# Designing a minibinder against the Pseudomonas protease inhibitor Inh

The target was Inh, a protease inhibitor from Pseudomonas. Its binding site was a mostly helical surface of tryptophan, methionine and small residues, bordered by polar and charged side chains.

Target sequence: MKKIIAALALSSTAAMAAPAPDVITRNLQAWAPLEVTLTNGTLQIITDENRVTDQIYQAVLGTGVCGSLWMNKGSWSGVKEVKVLNRHGRQGYVFEGGEADCVELGQLKGDASSAFILERTRWN

Starting minibinder, 77 residues: YFDYRNFENAYRFFAYLYDMTLRFVPGDRKVYRALERIVALLRRLFEGEDEDEVLRELEAAFLELIRLFREALRRRR

Predicted complex (target, then binder):
């Protein structure tokens, strides 16, 4: 009886954190994130930063998330947005885009890449 | 989709890093040297050198580059 109730409770949280795609998690290791999860299209990255600056946000998004498409074999899908958050999971930025936007970002340079990111960015 | 051994895809990634270095941490010699090391390793990979060894070196060099870049960003110039 206890395991049946526990199984139902776990089922009710099935929309909770799932493992992020392997290629993204591997590429993010360089940033030493505290947590990387994918839930209902939201890729959440908990950084080890007290405060996520826009420079850190752009670097993590570009090199960590989008770079997994630019350098590594494999693809990922099901990402609708990317959250880059501070160590407390509260302060940071949200990129309102996924794989297709990463492909487009990879063809931009300098100020154009930042403009592309910031046009698709909201505060958390 | 991405072919890691495809030079254009790899170079696109490092072009992004290089642009960020120029804009966010200009003049940081350690970051620039780390970038140059990675470019040299990518060239060795695409010229057919020992893929397993070069890939291990690339991973270490990438981790070191990001470490140096994070430190430079935290100092804020």
């Amino acid at each position: 009886m206890k395991k049946i109730i526990a199984a139902l409770a776990l089922s009710s949280t099935a929309a909770m954190a799932a493992p992020a795609p392997d290629v993204i998690t591997r590429n993010l290791q360089a940033w030493a994130p505290l947590e990387v999860t994918l839930t209902n299209g939201t890729l959440q990255i908990i950084t080890d930063e007290n405060r996520v600056t826009d420079q850190i946000y752009q670097a993590v998004l570009g090199t960590g998330v989008c770079g997994s498409l630019w350098m590594n074999k494999g693809s990922w899908s099901g990402v609708k947005e990317v959250k880059v958050l501070n160590r407390h999971g509260r302060q940071g930025y949200v990129f309102e885009g996924g794989e297709a936007d990463c492909v487009e970002l990879g063809q931009l340079k300098g100020d154009a890449s930042s403009a592309f990111i910031l046009e698709r960015t909201r505060w958390n | 989709y991405f072919d890691y051994r495809n030079f254009e895809n790899a170079y696109r990634f490092f072009a992004y890093l290089y642009d960020m270095t120029l804009r966010f941490v200009p003049g940081d010699r350690k970051v620039y040297r780390a970038l140059e090391r990675i470019v040299a390793l990518l060239r060795r990979l695409f010229e057919g050198e020992d893929e397993d060894e070069v890939l291990r070196e690339l991973e270490a060099a990438f981790l070191e580059l990001i470490r140096l870049f994070r430190e430079a960003l935290r100092r804020r110039r």

All structures and outcomes here were predicted by a model rather than measured, so real binding may differ.

At the start, the binder's helix 1 lay against target T63, W70 and M71, while its helix 3 met target A30, W31, E49 and I56. Each mutant was made from the best design so far and compared with it. Residues belong to the binder unless marked as the target's.

## Mutant 1: D3N and R5K

Both changes fell in the opening loop, where D3 grazed target M71 and R5 had no stable contact. Computed binding stayed about the same, and neither was kept. N3 and K5 made no lasting contacts, suggesting that these positions contributed little.

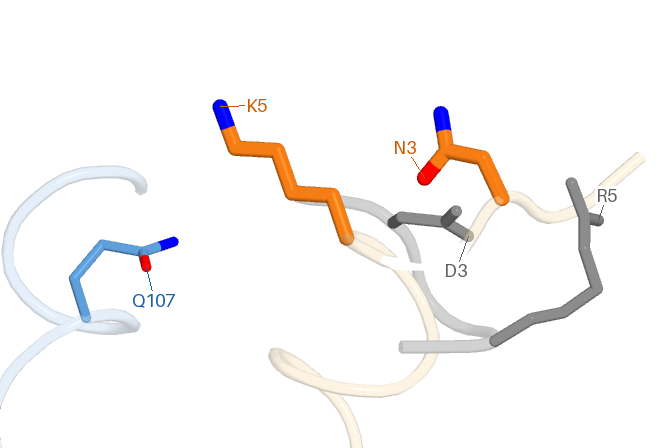
D3N and R5K near target Q107, with the old binder overlaid on the new pose, old side chains in gray, new ones in orange and the target in blue. The close-ups each come from a single predicted structure, whose polar contacts are dashed; the text counts only contacts that most of the models share.

## Mutant 2: F2I and Y16R

Loop residue F2 rested on target M71. On helix 1, Y16 hydrogen-bonded to the backbone of target Q58 and lay against target G62, T63, W70 and L105.

Computed binding held level, so the starting design remained. I2 and Y4 lost target M71, and R12 lost target G106. R16 kept target W70 and hydrogen-bonded to target S113 and the backbone of target L108, which may have offset the losses.

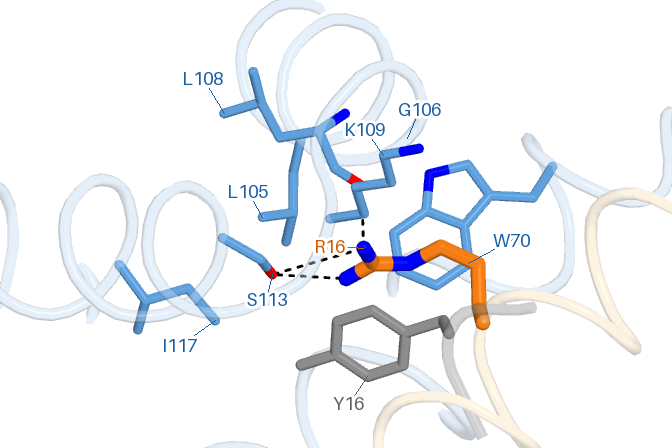
Y16R with target W70, L108 and S113.

## Mutant 3: F13Q, Y16L and L73T

F13 on helix 1 covered target T63, G67, W70 and M71, next to the patch held by Y16. L73 on helix 3 touched target I56.

Computed binding went down sharply, and the mutant was dropped. The model could not place the binder reliably, leaving no new contacts to interpret. Losing two rings and a leucine probably removed too much nonpolar packing, though no single change could be blamed.

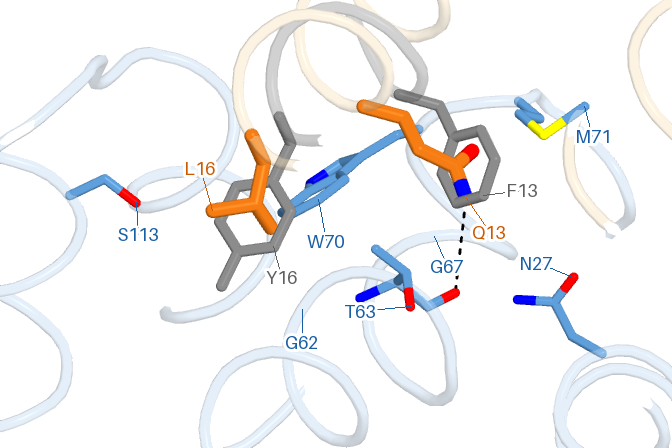
Y16L and F13Q with target T63, G67, W70 and M71.

## Mutant 4: Y4P and R76Q

Y4 in the loop leaned on target M71, and R76 on helix 3 brushed target Q55. There was little change in computed binding, and the pair was set aside. Neither replacement engaged the target, so both old contacts appeared dispensable.

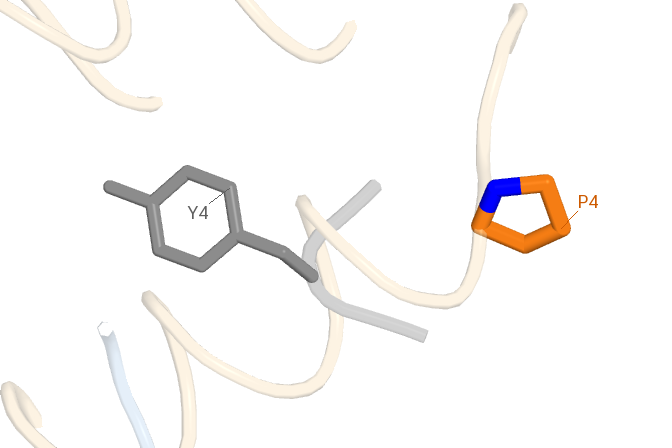
Y4P, with the old binder overlaid on the new pose and no target residue near enough to draw.

## Mutant 5: Y16N

This change replaced the ring spanning target Q58, G62, T63, W70 and L105 with a small amide. Computed binding was essentially unchanged, and tyrosine stayed. N16 touched only target W70, while M20 gained target G62, perhaps covering some of the vacated surface.

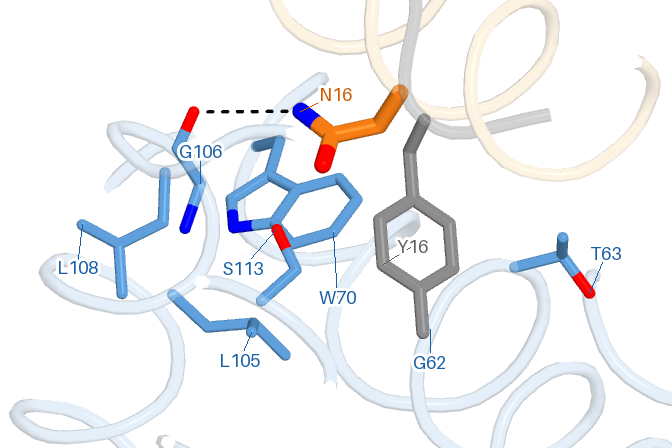
Y16N with target G62, T63, W70 and L105.

## Mutant 6: Y16S

The same tyrosine, with its broad packing and its bond to target Q58, became serine. Computed binding went down, and the change was discarded. Like asparagine, S16 reached only target W70, so its own contacts did not explain the difference. Serine may simply have left too much space empty, with no compensating contact from M20.

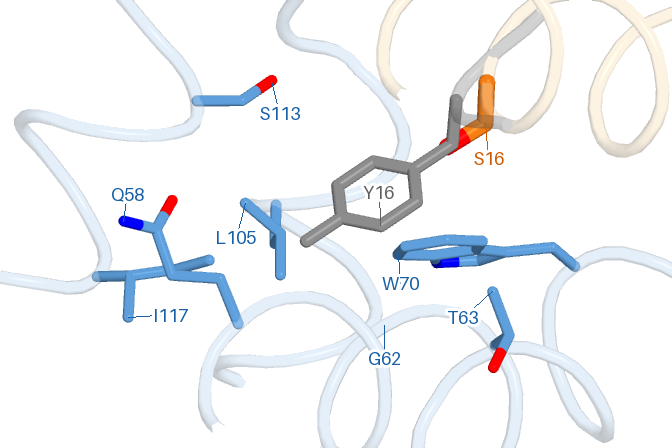
Y16S with target Q58, G62, T63 and W70.

## Mutant 7: D3N, F14I and Y16F

D3 grazed target M71, F14 on helix 1 had no regular partner on the target, and Y16 bonded to target Q58. Computed binding hardly moved, and nothing was carried forward. N3 and I14 stayed clear, while F16 still covered target G62, T63 and W70. The tyrosine's hydrogen bond therefore seemed optional.

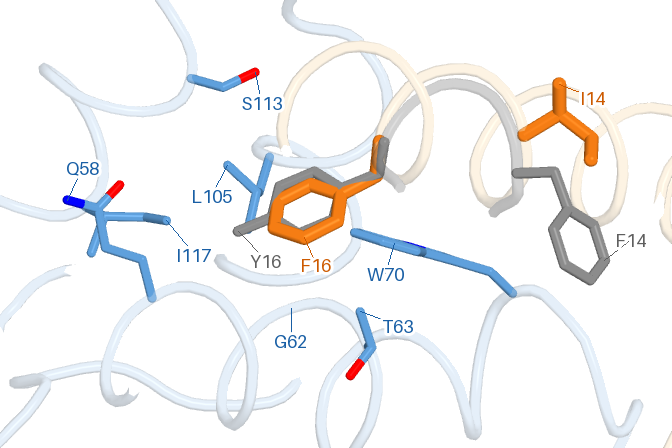
Y16F and F14I with target Q58, G62, T63 and W70.

## Mutant 8: I38V and L63H

I38 on helix 2 lay outside the interface, and L63 on helix 3 touched target A30. Computed binding went up, making this the best design so far.

H63 met target Q29 as well as A30, while V38 remained out of contact. Histidine offers a flat ring with polar edges, which may suit a spot beside glutamine better than leucine does. An indirect effect of I38V could not be excluded.

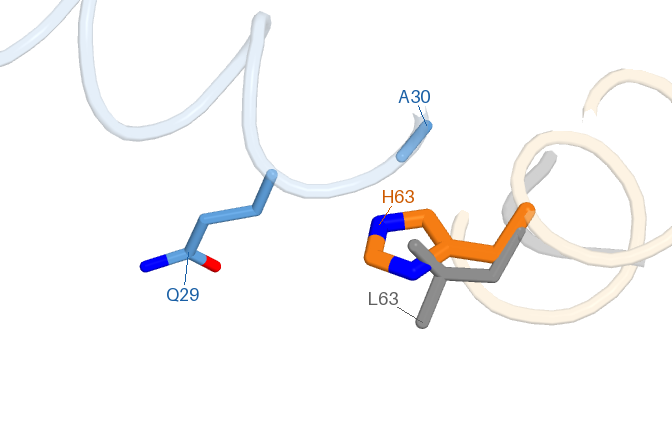
L63H with target Q29 and A30.

## Mutant 9: F2Q, L17T and R70K

F2 touched target M71, and L17 on helix 1 touched target T63. R70 on helix 3 lay against target W31, hydrogen-bonded to its backbone and formed a salt bridge with target E49.

With these changes computed binding went up, and all three were carried forward. K70 kept both interactions with target W31 but lost the salt bridge. Q2 left the interface, T17 only skimmed target T63, and F13 lost target W70. These losses did not explain the gain, and no change could be credited alone.

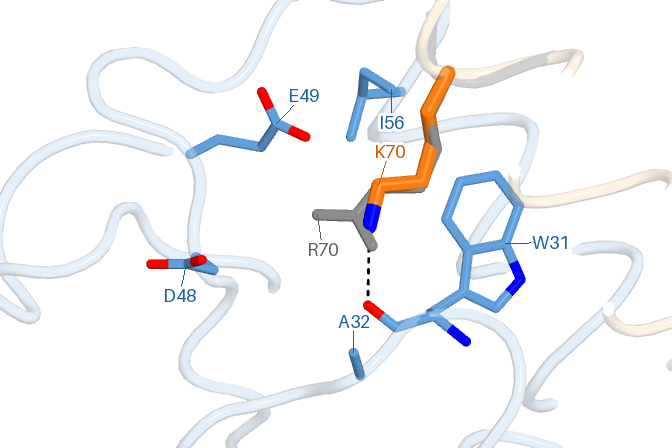
R70K with target W31, D48 and E49.

## Mutant 10: Y1L, F69M and K70F

Y1 in the loop brushed target R26 and N72. On helix 3, F69 sat against target W31 and A59, while K70 held target W31 through packing and a backbone hydrogen bond.

Computed binding went down steeply, and the mutant was rejected. L1 had no stable contact, and M69 merely grazed target T63. F70 touched target W31, E49 and I56 but lacked the hydrogen bond, and contacts at M20, F62 and L73 also changed. Likely costs were the missing ring at 69 and a nonpolar group beside an acid at 70, but they were not tested separately.

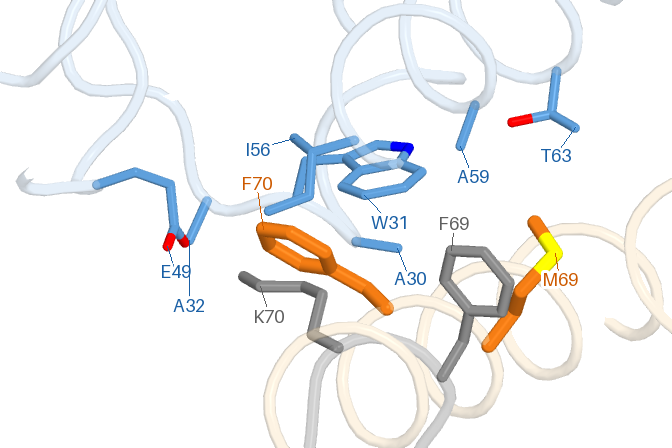
K70F and F69M with target W31, E49, I56 and A59.

## Mutant 11: E59P

E59 on helix 3 made glancing contact with target Q29. Computed binding remained level, so glutamate stayed. P59 had no lasting contact, while D3 gained a hydrogen bond to target N72 and N9 reached target M71. Proline often disrupts helices, but this peripheral position appeared to tolerate it.

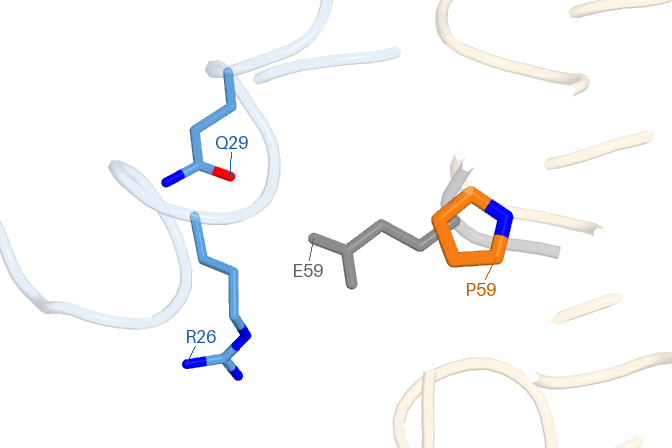
E59P with target R26 and Q29.

## Mutant 12: F24M

F24 on helix 1 rested against target Q55 and Q58. Methionine sent computed binding down and was not kept. M24 touched the same glutamines, so the partners alone gave no explanation. A rigid, flat ring may have covered them better than a flexible chain.

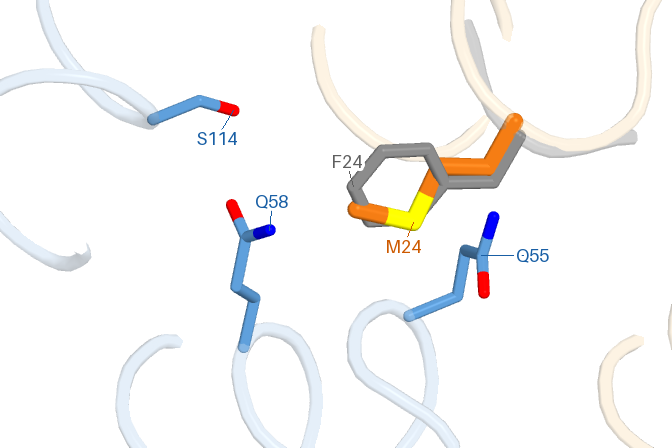
F24M with target Q55, Q58 and S114.

## Mutant 13: Y1T, F13N and L73I

Y1 skimmed target R26 and N72, F13 covered target T63, G67 and M71, and L73 met target Q55 and I56. Computed binding went down by a wide margin, and the changes were dropped.

T1 was out of contact, I73 kept both partners, and N13 retained only target M71. F13N was the likeliest cause, although not isolated. Glycine leaves a hollow on a helix surface, and a ring could fill the one at target G67 better than a short amide.

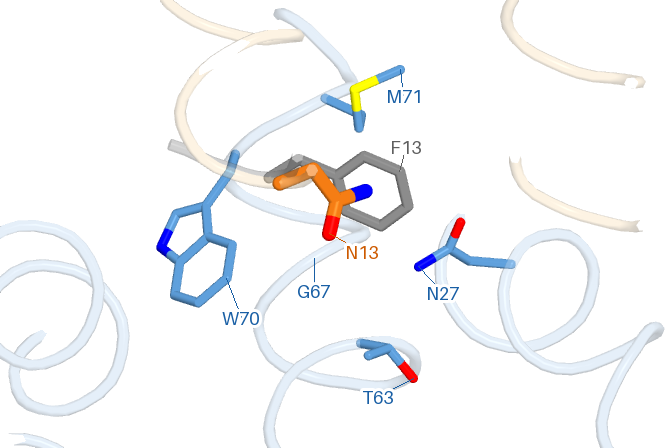
F13N with target T63, G67 and M71.

## Mutant 14: Y16F, R23Y and R74S

Y16 bonded to target Q58. R23 on helix 1 touched target G110 and hydrogen-bonded to target S113 and S114, while R74 on helix 3 formed a salt bridge with target E49.

Computed binding went down, and the set was discarded. F16 packed broadly, Y23 traded the serine bonds for one to the backbone of target D111, and S74 lost contact. Since Y16F had been tolerated earlier, losing one or both arginines was the more plausible cost.

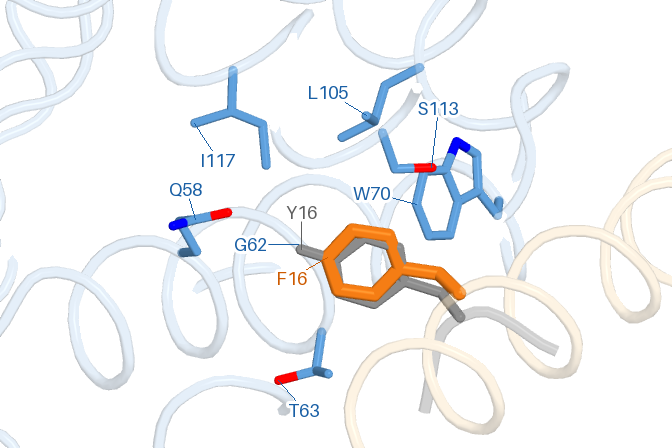
Y16F with target G62, T63, W70, L105, S113 and I117.

## Mutant 15: I66D

I66 on helix 3 nestled against target A30 and W31. This single change drove computed binding far down, and isoleucine stayed.

D66 lost both partners and only brushed target N27 and T63. M20, F62 and H63 also lost contacts, although R23 gained a salt bridge with target D111. Burying a carboxylate on a nonpolar patch is costly, which probably unsettled the surrounding interface.

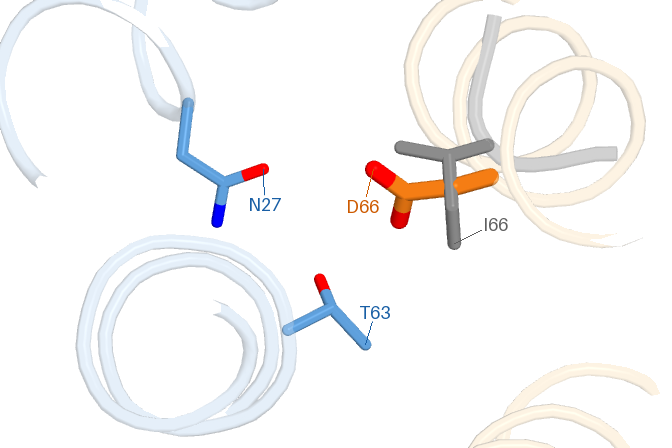
I66D with target N27 and T63, the old binder overlaid on the new pose.

## Mutant 16: Y4F, F13Y and R74K

Y4 touched target M71, F13 covered target T63, G67 and M71, and R74 paired with target E49. Computed binding went down, so none of the changes was retained.

The binder shifted on the target. F4 lost contact, and K74 scarcely reached target E49. Y13 kept the old packing and added target W70 and a hydrogen bond to the backbone of target T63. The lost salt bridge, or the movement needed to fit the hydroxyl, may have outweighed those gains.

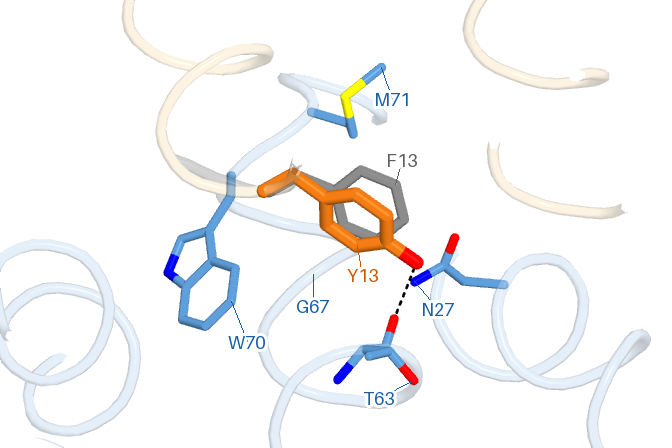
F13Y with target T63, G67, W70 and M71.

## Mutant 17: N9A

N9 on helix 1 lay against target W70. Computed binding went up with alanine, and this became the best design so far. A9 touched target M71 instead. Its methyl group probably suited this nonpolar patch better than an amide, and alanine's preference for helices may also have helped.

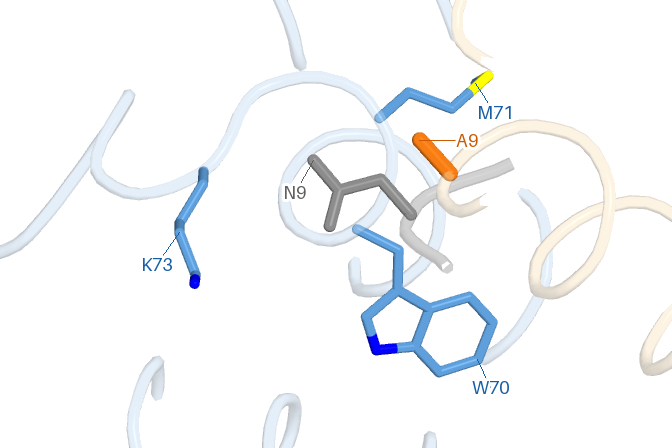
N9A with target W70, M71 and K73.

## Mutant 18: F13Y and R74S

F13 sat over target T63, G67 and M71, and R74 now formed salt bridges with target D48 and E49. Together the changes brought computed binding down, and they were not kept.

Y13 again bonded to the backbone of target T63, but S74 lost both bridges, and contacts changed at Y4, R23, F62 and I66. Every mutant replacing R74 had fared worse, suggesting that its charge pairing mattered. Neither change was tested alone, however.

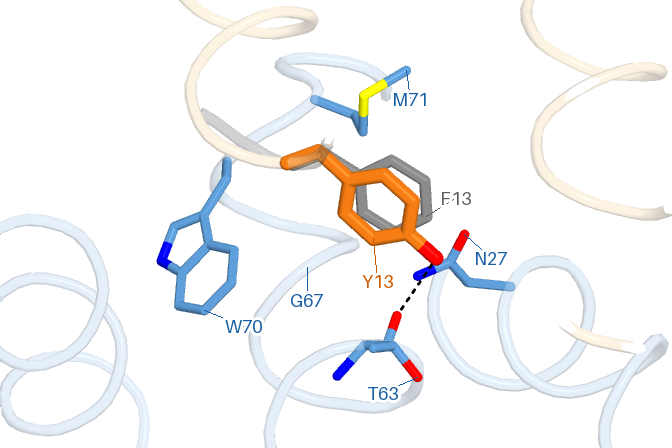
F13Y with target N27, T63, G67 and M71.

## The resulting design: F2Q, N9A, L17T, I38V, L63H and R70K

Mutant 17 was the best overall. Its computed binding was far above that of the start, and its interface was predicted with confidence.

Final sequence: YQDYRNFEAAYRFFAYTYDMTLRFVPGDRKVYRALERVVALLRRLFEGEDEDEVLRELEAAFHELIRLFKEALRRRR

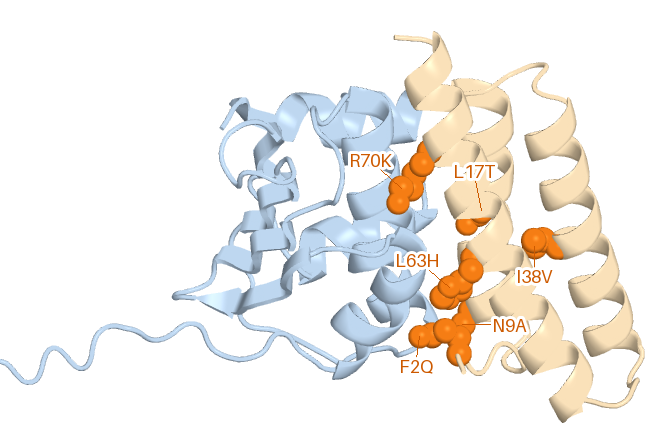
The whole final complex, with the target in pale blue, the binder in pale orange and side chains that differ from the start as orange spheres.

## What this target wanted from a binder

On helix 3, the predictions favored nonpolar packing around target A30 and W31. The clearest case was I66, where aspartate was very costly. Combined changes also supported a ring at 69, a long hydrogen-bond donor at 70, and arginine at 74 facing target D48 and E49. Histidine at 63 accompanied a gain.

On helix 1, they favored alanine over asparagine at 9 and phenylalanine over methionine at 24. Less directly, they supported phenylalanine at 13 above target G67 and arginine at 23 beside target S113 and S114. Position 16 accepted tyrosine, phenylalanine, arginine or asparagine, and the opening loop's contacts seemed expendable.

For predicted binding, the things to avoid were a negative charge at 66, serine at 16 and, probably, polar amides at 13 or the loss of the salt bridges at 74. Extra contacts alone were a poor guide, since several mutants gained hydrogen bonds while their computed binding went down.